Side-chain replacements in a nanobody directed at a DUF7661 family protein

The target was a DUF7661 family protein from Motilibacter.

Target sequence: MQRLRFDVYGRLRLEVVRDGGQWRVYRLGDGVRRPDPDVVIPPEVTADRVADVLEVEFHELGEPGREVRRI

Starting nanobody sequence: QVQLVESGGGLVQAGGSLTLSCVASGRTSLIGAMGWFRQAPGKEREFVAAINLLTGSTNYADSVKGRFTISRDDAKNTVYLQMNSLKPEETAVYYCAAAYLTRLRLTEGNVAYWGQGTQVTVSS

Folding the sequences together gives this model.
């Protein structure tokens, strides 16, 4: 099970897990994680492209000097 | 953002062939599908062909299956439409279109970026 973690523009943290040929997305906070059903990553997306999907999903939060960053 | 630039349009006789090109530039890592729509005078814009940039899968309108082929060159961020056995009713402005990585089925409602269009005229 592959797990990826992202900092999205310094505003939220996500964990993205490949499970059973699907991507599952969780919001992280206060030592817990909660599923984020509003973020859908097509199963065709490879792990190295997940950041690009998050950039599309969250681009309205983007500002100069802020980025989606794998952590 | 992403810019799309079409080329290759022109005048061709019925039964002839023509290749259209669409070059994508800018933040092309954000797009996951590219393709073509066309609009004939007095008609609504219609889907022609699309390619899924992640898988290479292609999809065609029924009216062009077997005559048109969509392909890509990832190194050049370019998508091609090979049009064979052209008919006069295929006279139209052809538009390159791209959809985000999150929406891999290219429909008019999912298009994030449009090109300016290139005229194709098929004479009798």

All structures were computed models, and all binding outcomes were predicted from them rather than measured.

1. The first variant carried L104F in CDR3 (numbering is sequential along each chain), where the leucine had rested against target P42 and E44. Predicted affinity fell far below that of the starting design. No reliable binding pose emerged, possibly because the site could not accommodate a bulky aromatic ring, and leucine was kept.

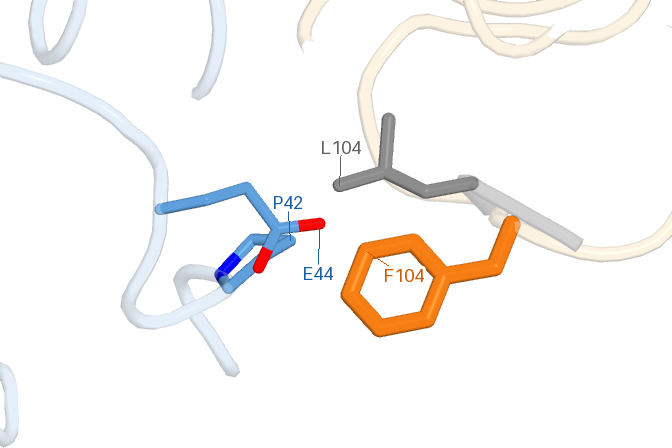
L104F beside target P42 and E44, with the old side chain in gray, the new one in orange and target residues in blue. In every panel, a dashed line is a polar contact in that particular model; the discussion ignores those that don't recur across predictions.

2. Y100G removed the CDR3 side chain that lay against target V56. The variant's modelled grip was much looser than before, and the nanobody could not be placed with confidence. Glycine probably both uncovered the valine and made the loop more flexible. Tyrosine stayed.

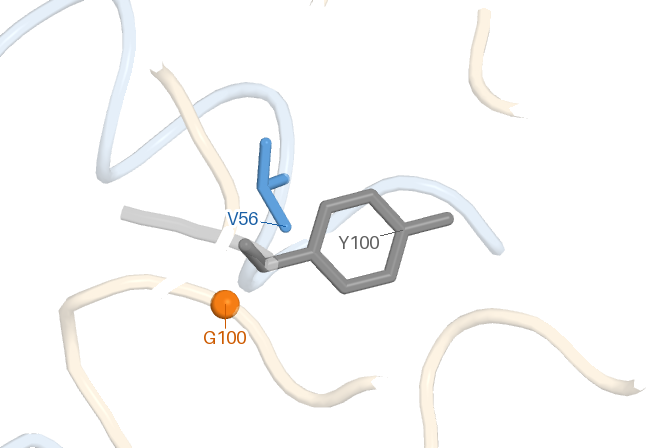
Y100G shown with target V56.

3. L101Y put a phenol ring in place of the CDR3 leucine that touched D52 and V53 on a target helix. Following this replacement, the nanobody was predicted to bind far more weakly than the starting design. No dependable pose was found, and the ring may have been too large for the space.

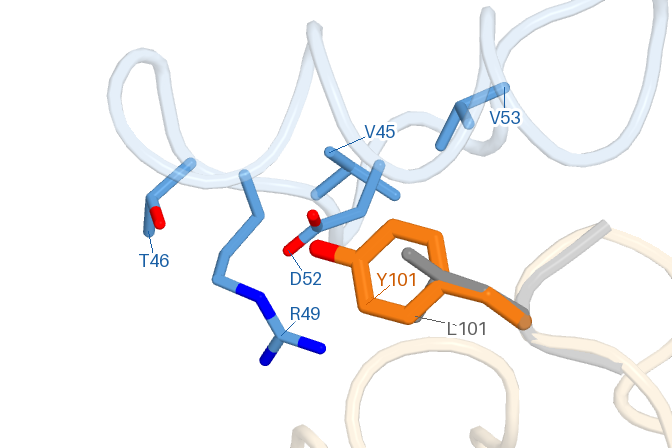
L101Y laid onto the earlier design's pose, with target V45, T46, R49, D52 and V53.

4. L101S exchanged the same leucine, in contact with target D52 and V53, for a small polar residue. Computed affinity was greatly diminished relative to the starting design. The pose was uncertain, but serine presumably offered too little nonpolar surface to cover the helix.

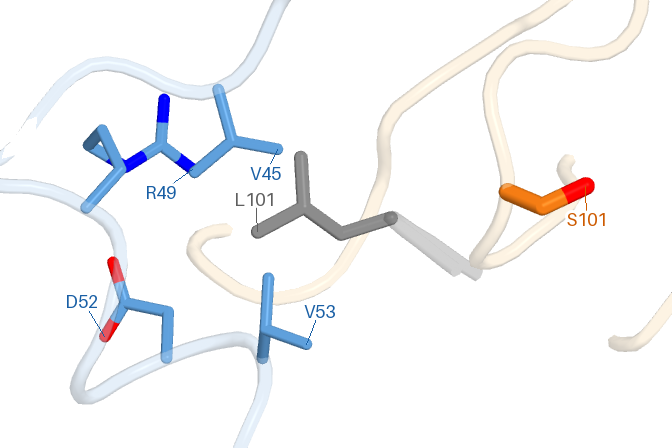
L101S superimposed on the earlier design's pose, with target V45, R49, D52 and V53.

5. L101D introduced a carboxylate where leucine had met target D52 and V53. The predicted hold on the target was far weaker, so the starting design remained the best so far. No convincing complex emerged. Lost hydrophobic packing and repulsion from target D52 were both plausible causes.

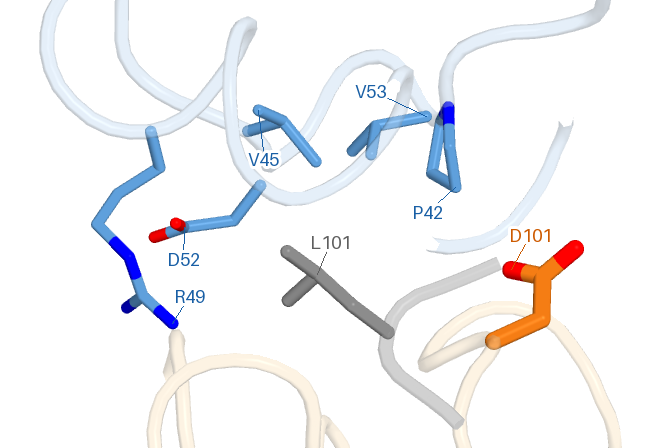
L101D laid onto the earlier design's pose, with target P42, V45, R49, D52 and V53.

6. L101I replaced the leucine next to target D52 and V53 with its β-branched isomer. After this change the nanobody was expected to bind more strongly, and it became the best design so far. Isoleucine preserved both contacts and also reached target R49. Moving the branch point apparently improved the fit without altering size or nonpolar character.

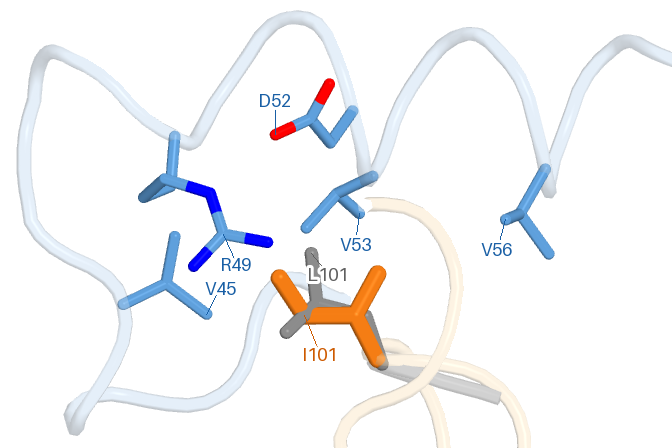
L101I among target V45, R49, D52, V53 and V56.

7. N52R, made in the L101I design, lengthened a CDR2 side chain that had only grazed target E44. Predicted affinity was about unchanged, and the replacement was not carried forward. The arginine formed a salt bridge with E44, while binder L104 lost its contact with that glutamate. The gain and the loss may have cancelled.

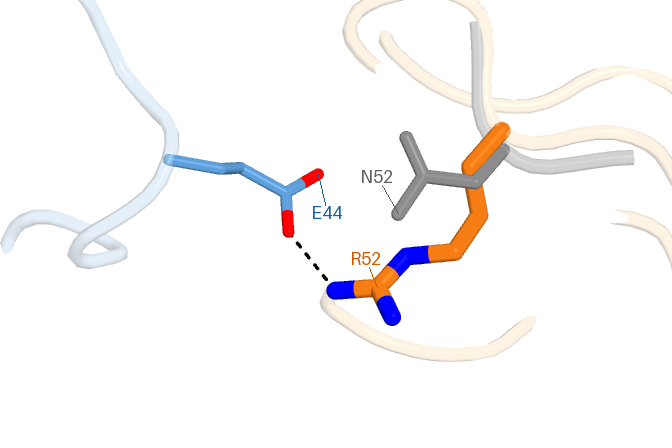
N52R shown with target E44.

8. I101H placed an imidazole where isoleucine had packed against target R49, D52 and V53. The variant's computed grip was much looser than that of the best design so far. It gave no trustworthy pose, which suggested that a flat, polar ring was a poor substitute for an aliphatic side chain.

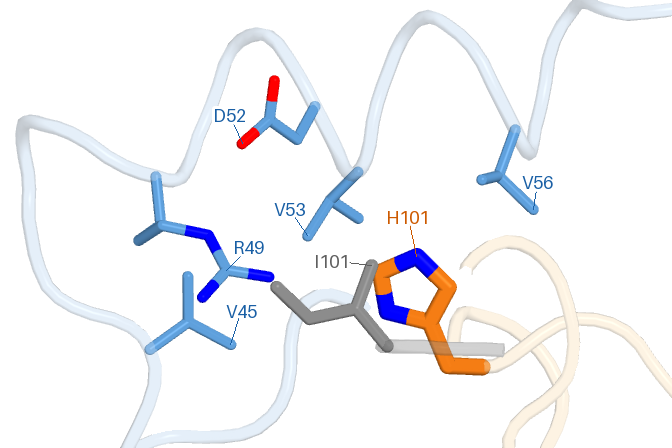
I101H with target V45, R49, D52, V53 and V56.

9. I101P substituted proline for the same isoleucine, which bordered target R49, D52 and V53. Following this replacement, predicted binding was far weaker, and isoleucine was retained. The model settled on no clear pose. Proline probably lacked the necessary reach and may also have distorted the loop.

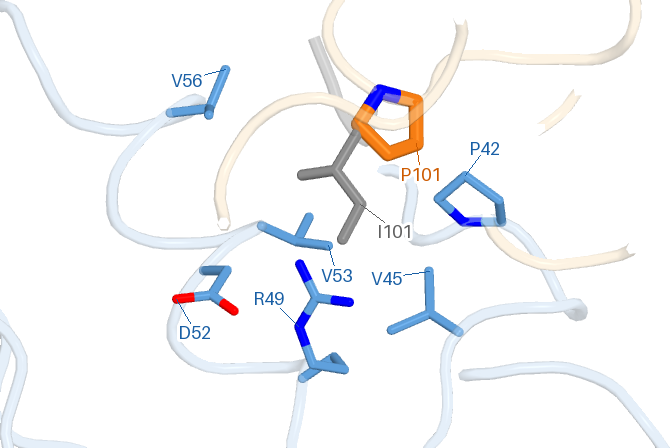
I101P laid onto the earlier design's pose, with target P42, V45, R49, D52, V53 and V56.

10. S29F altered a CDR1 serine linked to target R49 by a backbone hydrogen bond. Expected affinity dropped far below that of the best design so far, and serine stayed. The hydrogen bond survived and the phenylalanine added packing against target D52, so the contacts alone did not explain the loss. Covering a carboxylate without supplying a polar partner was one possible cost.

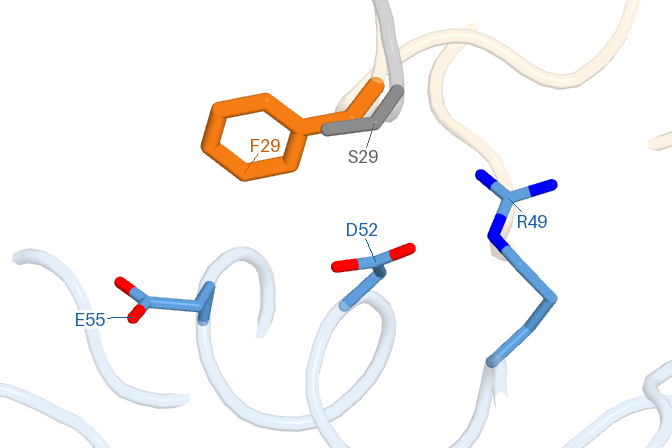
S29F beside target R49, D52 and E55.

11. N52H put histidine in place of the CDR2 asparagine that brushed target E44. The modelled grip was far looser than before, with no reliable pose, and asparagine was kept. Since the longer but flexible arginine had been tolerated, the ring's rigid shape seemed a likelier cause than size alone.

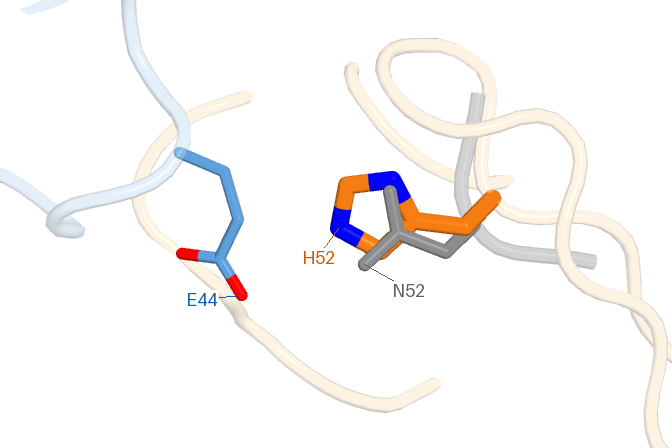
N52H shown with target E44.

12. S29R brought a positive charge to the CDR1 position that shared a backbone hydrogen bond with target R49. With this replacement the nanobody was predicted to bind more strongly, making S29R/L101I the best design so far. Arginine kept the hydrogen bond, lay against target D52 and formed salt bridges with target D52 and E55. Unlike phenylalanine, it offered these acids a polar partner, which probably accounted for the gain.

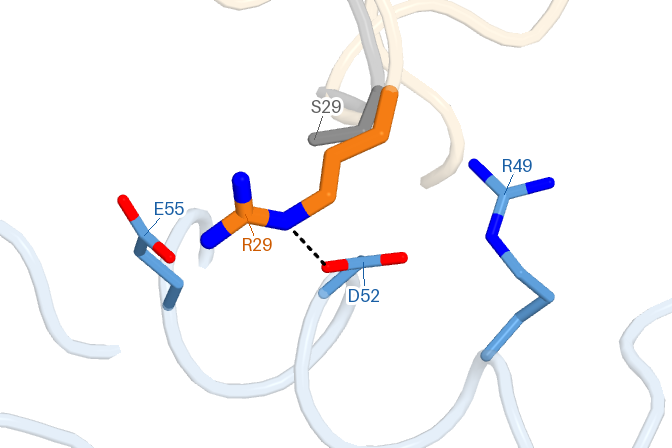
S29R beside target R49, D52 and E55.

13. I31Y enlarged a CDR1 residue that had made only slight contact with target R49. Computed affinity was sharply reduced from that of the best design so far, and the variant was set aside. The nanobody adopted a different pose, in which the tyrosine just skimmed target V56. The ring may not have fitted the earlier arrangement.

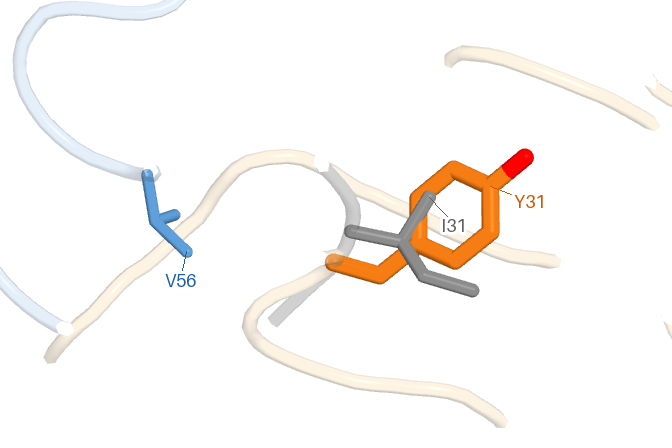
I31Y with target V56, the old binder laid onto the new pose.

14. L104P shortened and constrained the CDR3 residue that rested on target P42 and E44. The variant's predicted grip was tighter than before, and S29R/L101I/L104P became the best design so far. Proline kept only the P42 contact, while binder N52 gained a hydrogen bond to target E44. A compact residue may have left room for that bond or steadied the loop, consistent with the poor result for phenylalanine here.

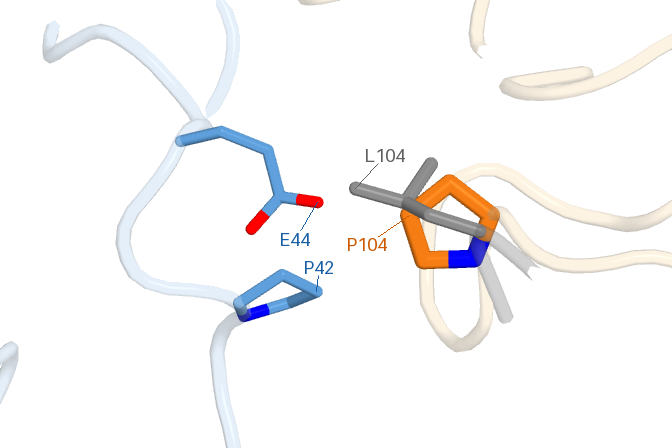
L104P beside target P42 and E44.

15. I101L restored the original leucine at a position where isoleucine now touched target V45, R49, D52 and V53. Following this reversion, the nanobody was expected to bind far more weakly, so isoleucine stayed. Leucine reached only D52 and V53. The lost contacts supported the inference that this site distinguished side chains by shape as well as by hydrophobicity.

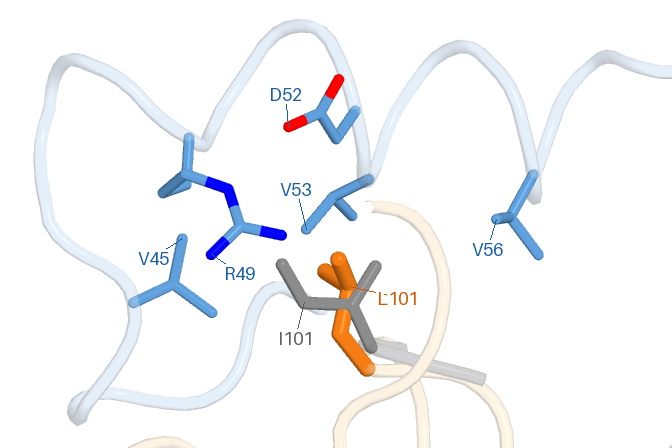
I101L among target V45, R49, D52, V53 and V56.

16. R29N put a neutral amide in place of the CDR1 arginine, which had packed and formed a salt bridge with target D52 in the latest model. That arginine also had a backbone hydrogen bond to target R49, but lay near its like charge. Predicted affinity was roughly retained, and the best design so far kept arginine. Asparagine preserved the backbone bond and the packing, and made a hydrogen bond to D52. This bond, together with relief from repulsion, may have offset the lost salt bridge.

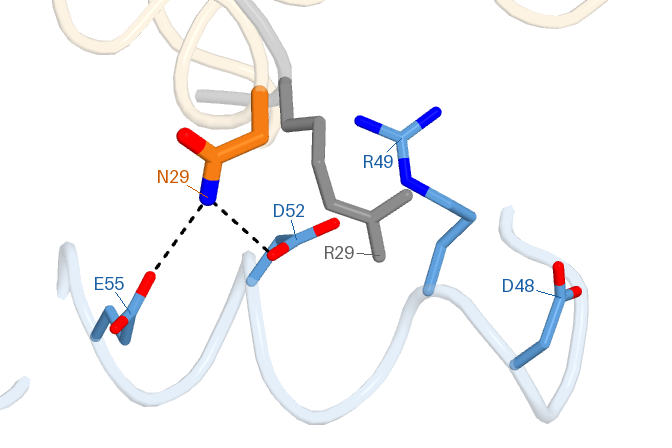
R29N with target D48, R49, D52 and E55.

The best design overall was S29R/L101I/L104P. It was predicted to bind far more strongly than the starting nanobody, although its interface was modelled with only moderate confidence.

Final nanobody sequence: QVQLVESGGGLVQAGGSLTLSCVASGRTRLIGAMGWFRQAPGKEREFVAAINLLTGSTNYADSVKGRFTISRDDAKNTVYLQMNSLKPEETAVYYCAAAYITRPRLTEGNVAYWGQGTQVTVSS

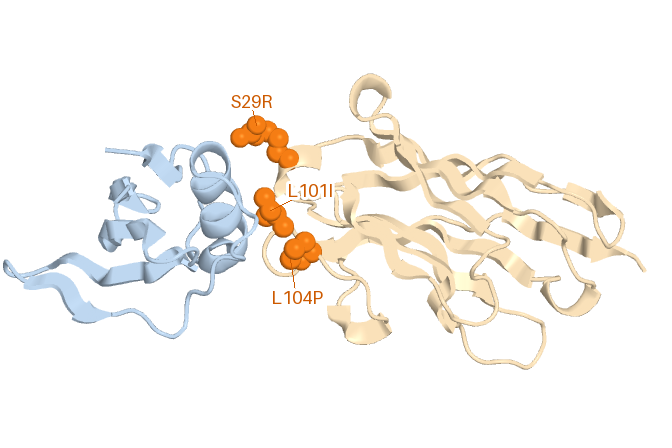
The whole final complex, with the target in pale blue, the binder in pale orange and the side chains of S29R/L101I/L104P as orange spheres.

The predictions favored a binder whose CDR3 laid closely fitting side chains against the target's helical surface. Isoleucine was preferred at binder position 101, where it met target V45, R49, D52 and V53. On either side, binder Y100 covered target V56, and binder T102 touched target V53, V56 and E57. At the target's loop, the models favored a compact proline at binder position 104 against P42, with binder N52 hydrogen-bonded to E44. Binder position 29 was best served by a polar partner for target D52, either arginine or asparagine.

Other contacts in the final model were not tested by replacement. Binder R27 formed a salt bridge with target E55, and binder L30 lay against target D52, E55 and V56. Binder L54 and T55 rested on target E44, with the leucine also reaching target V45.

The predictions disfavored the aromatic replacements tried at binder positions 29, 31, 52, 101 and 104, as well as glycine at 100 and serine, aspartate or proline at 101. An added salt bridge did not always raise predicted affinity, whereas a change in branching at position 101 was enough to do so.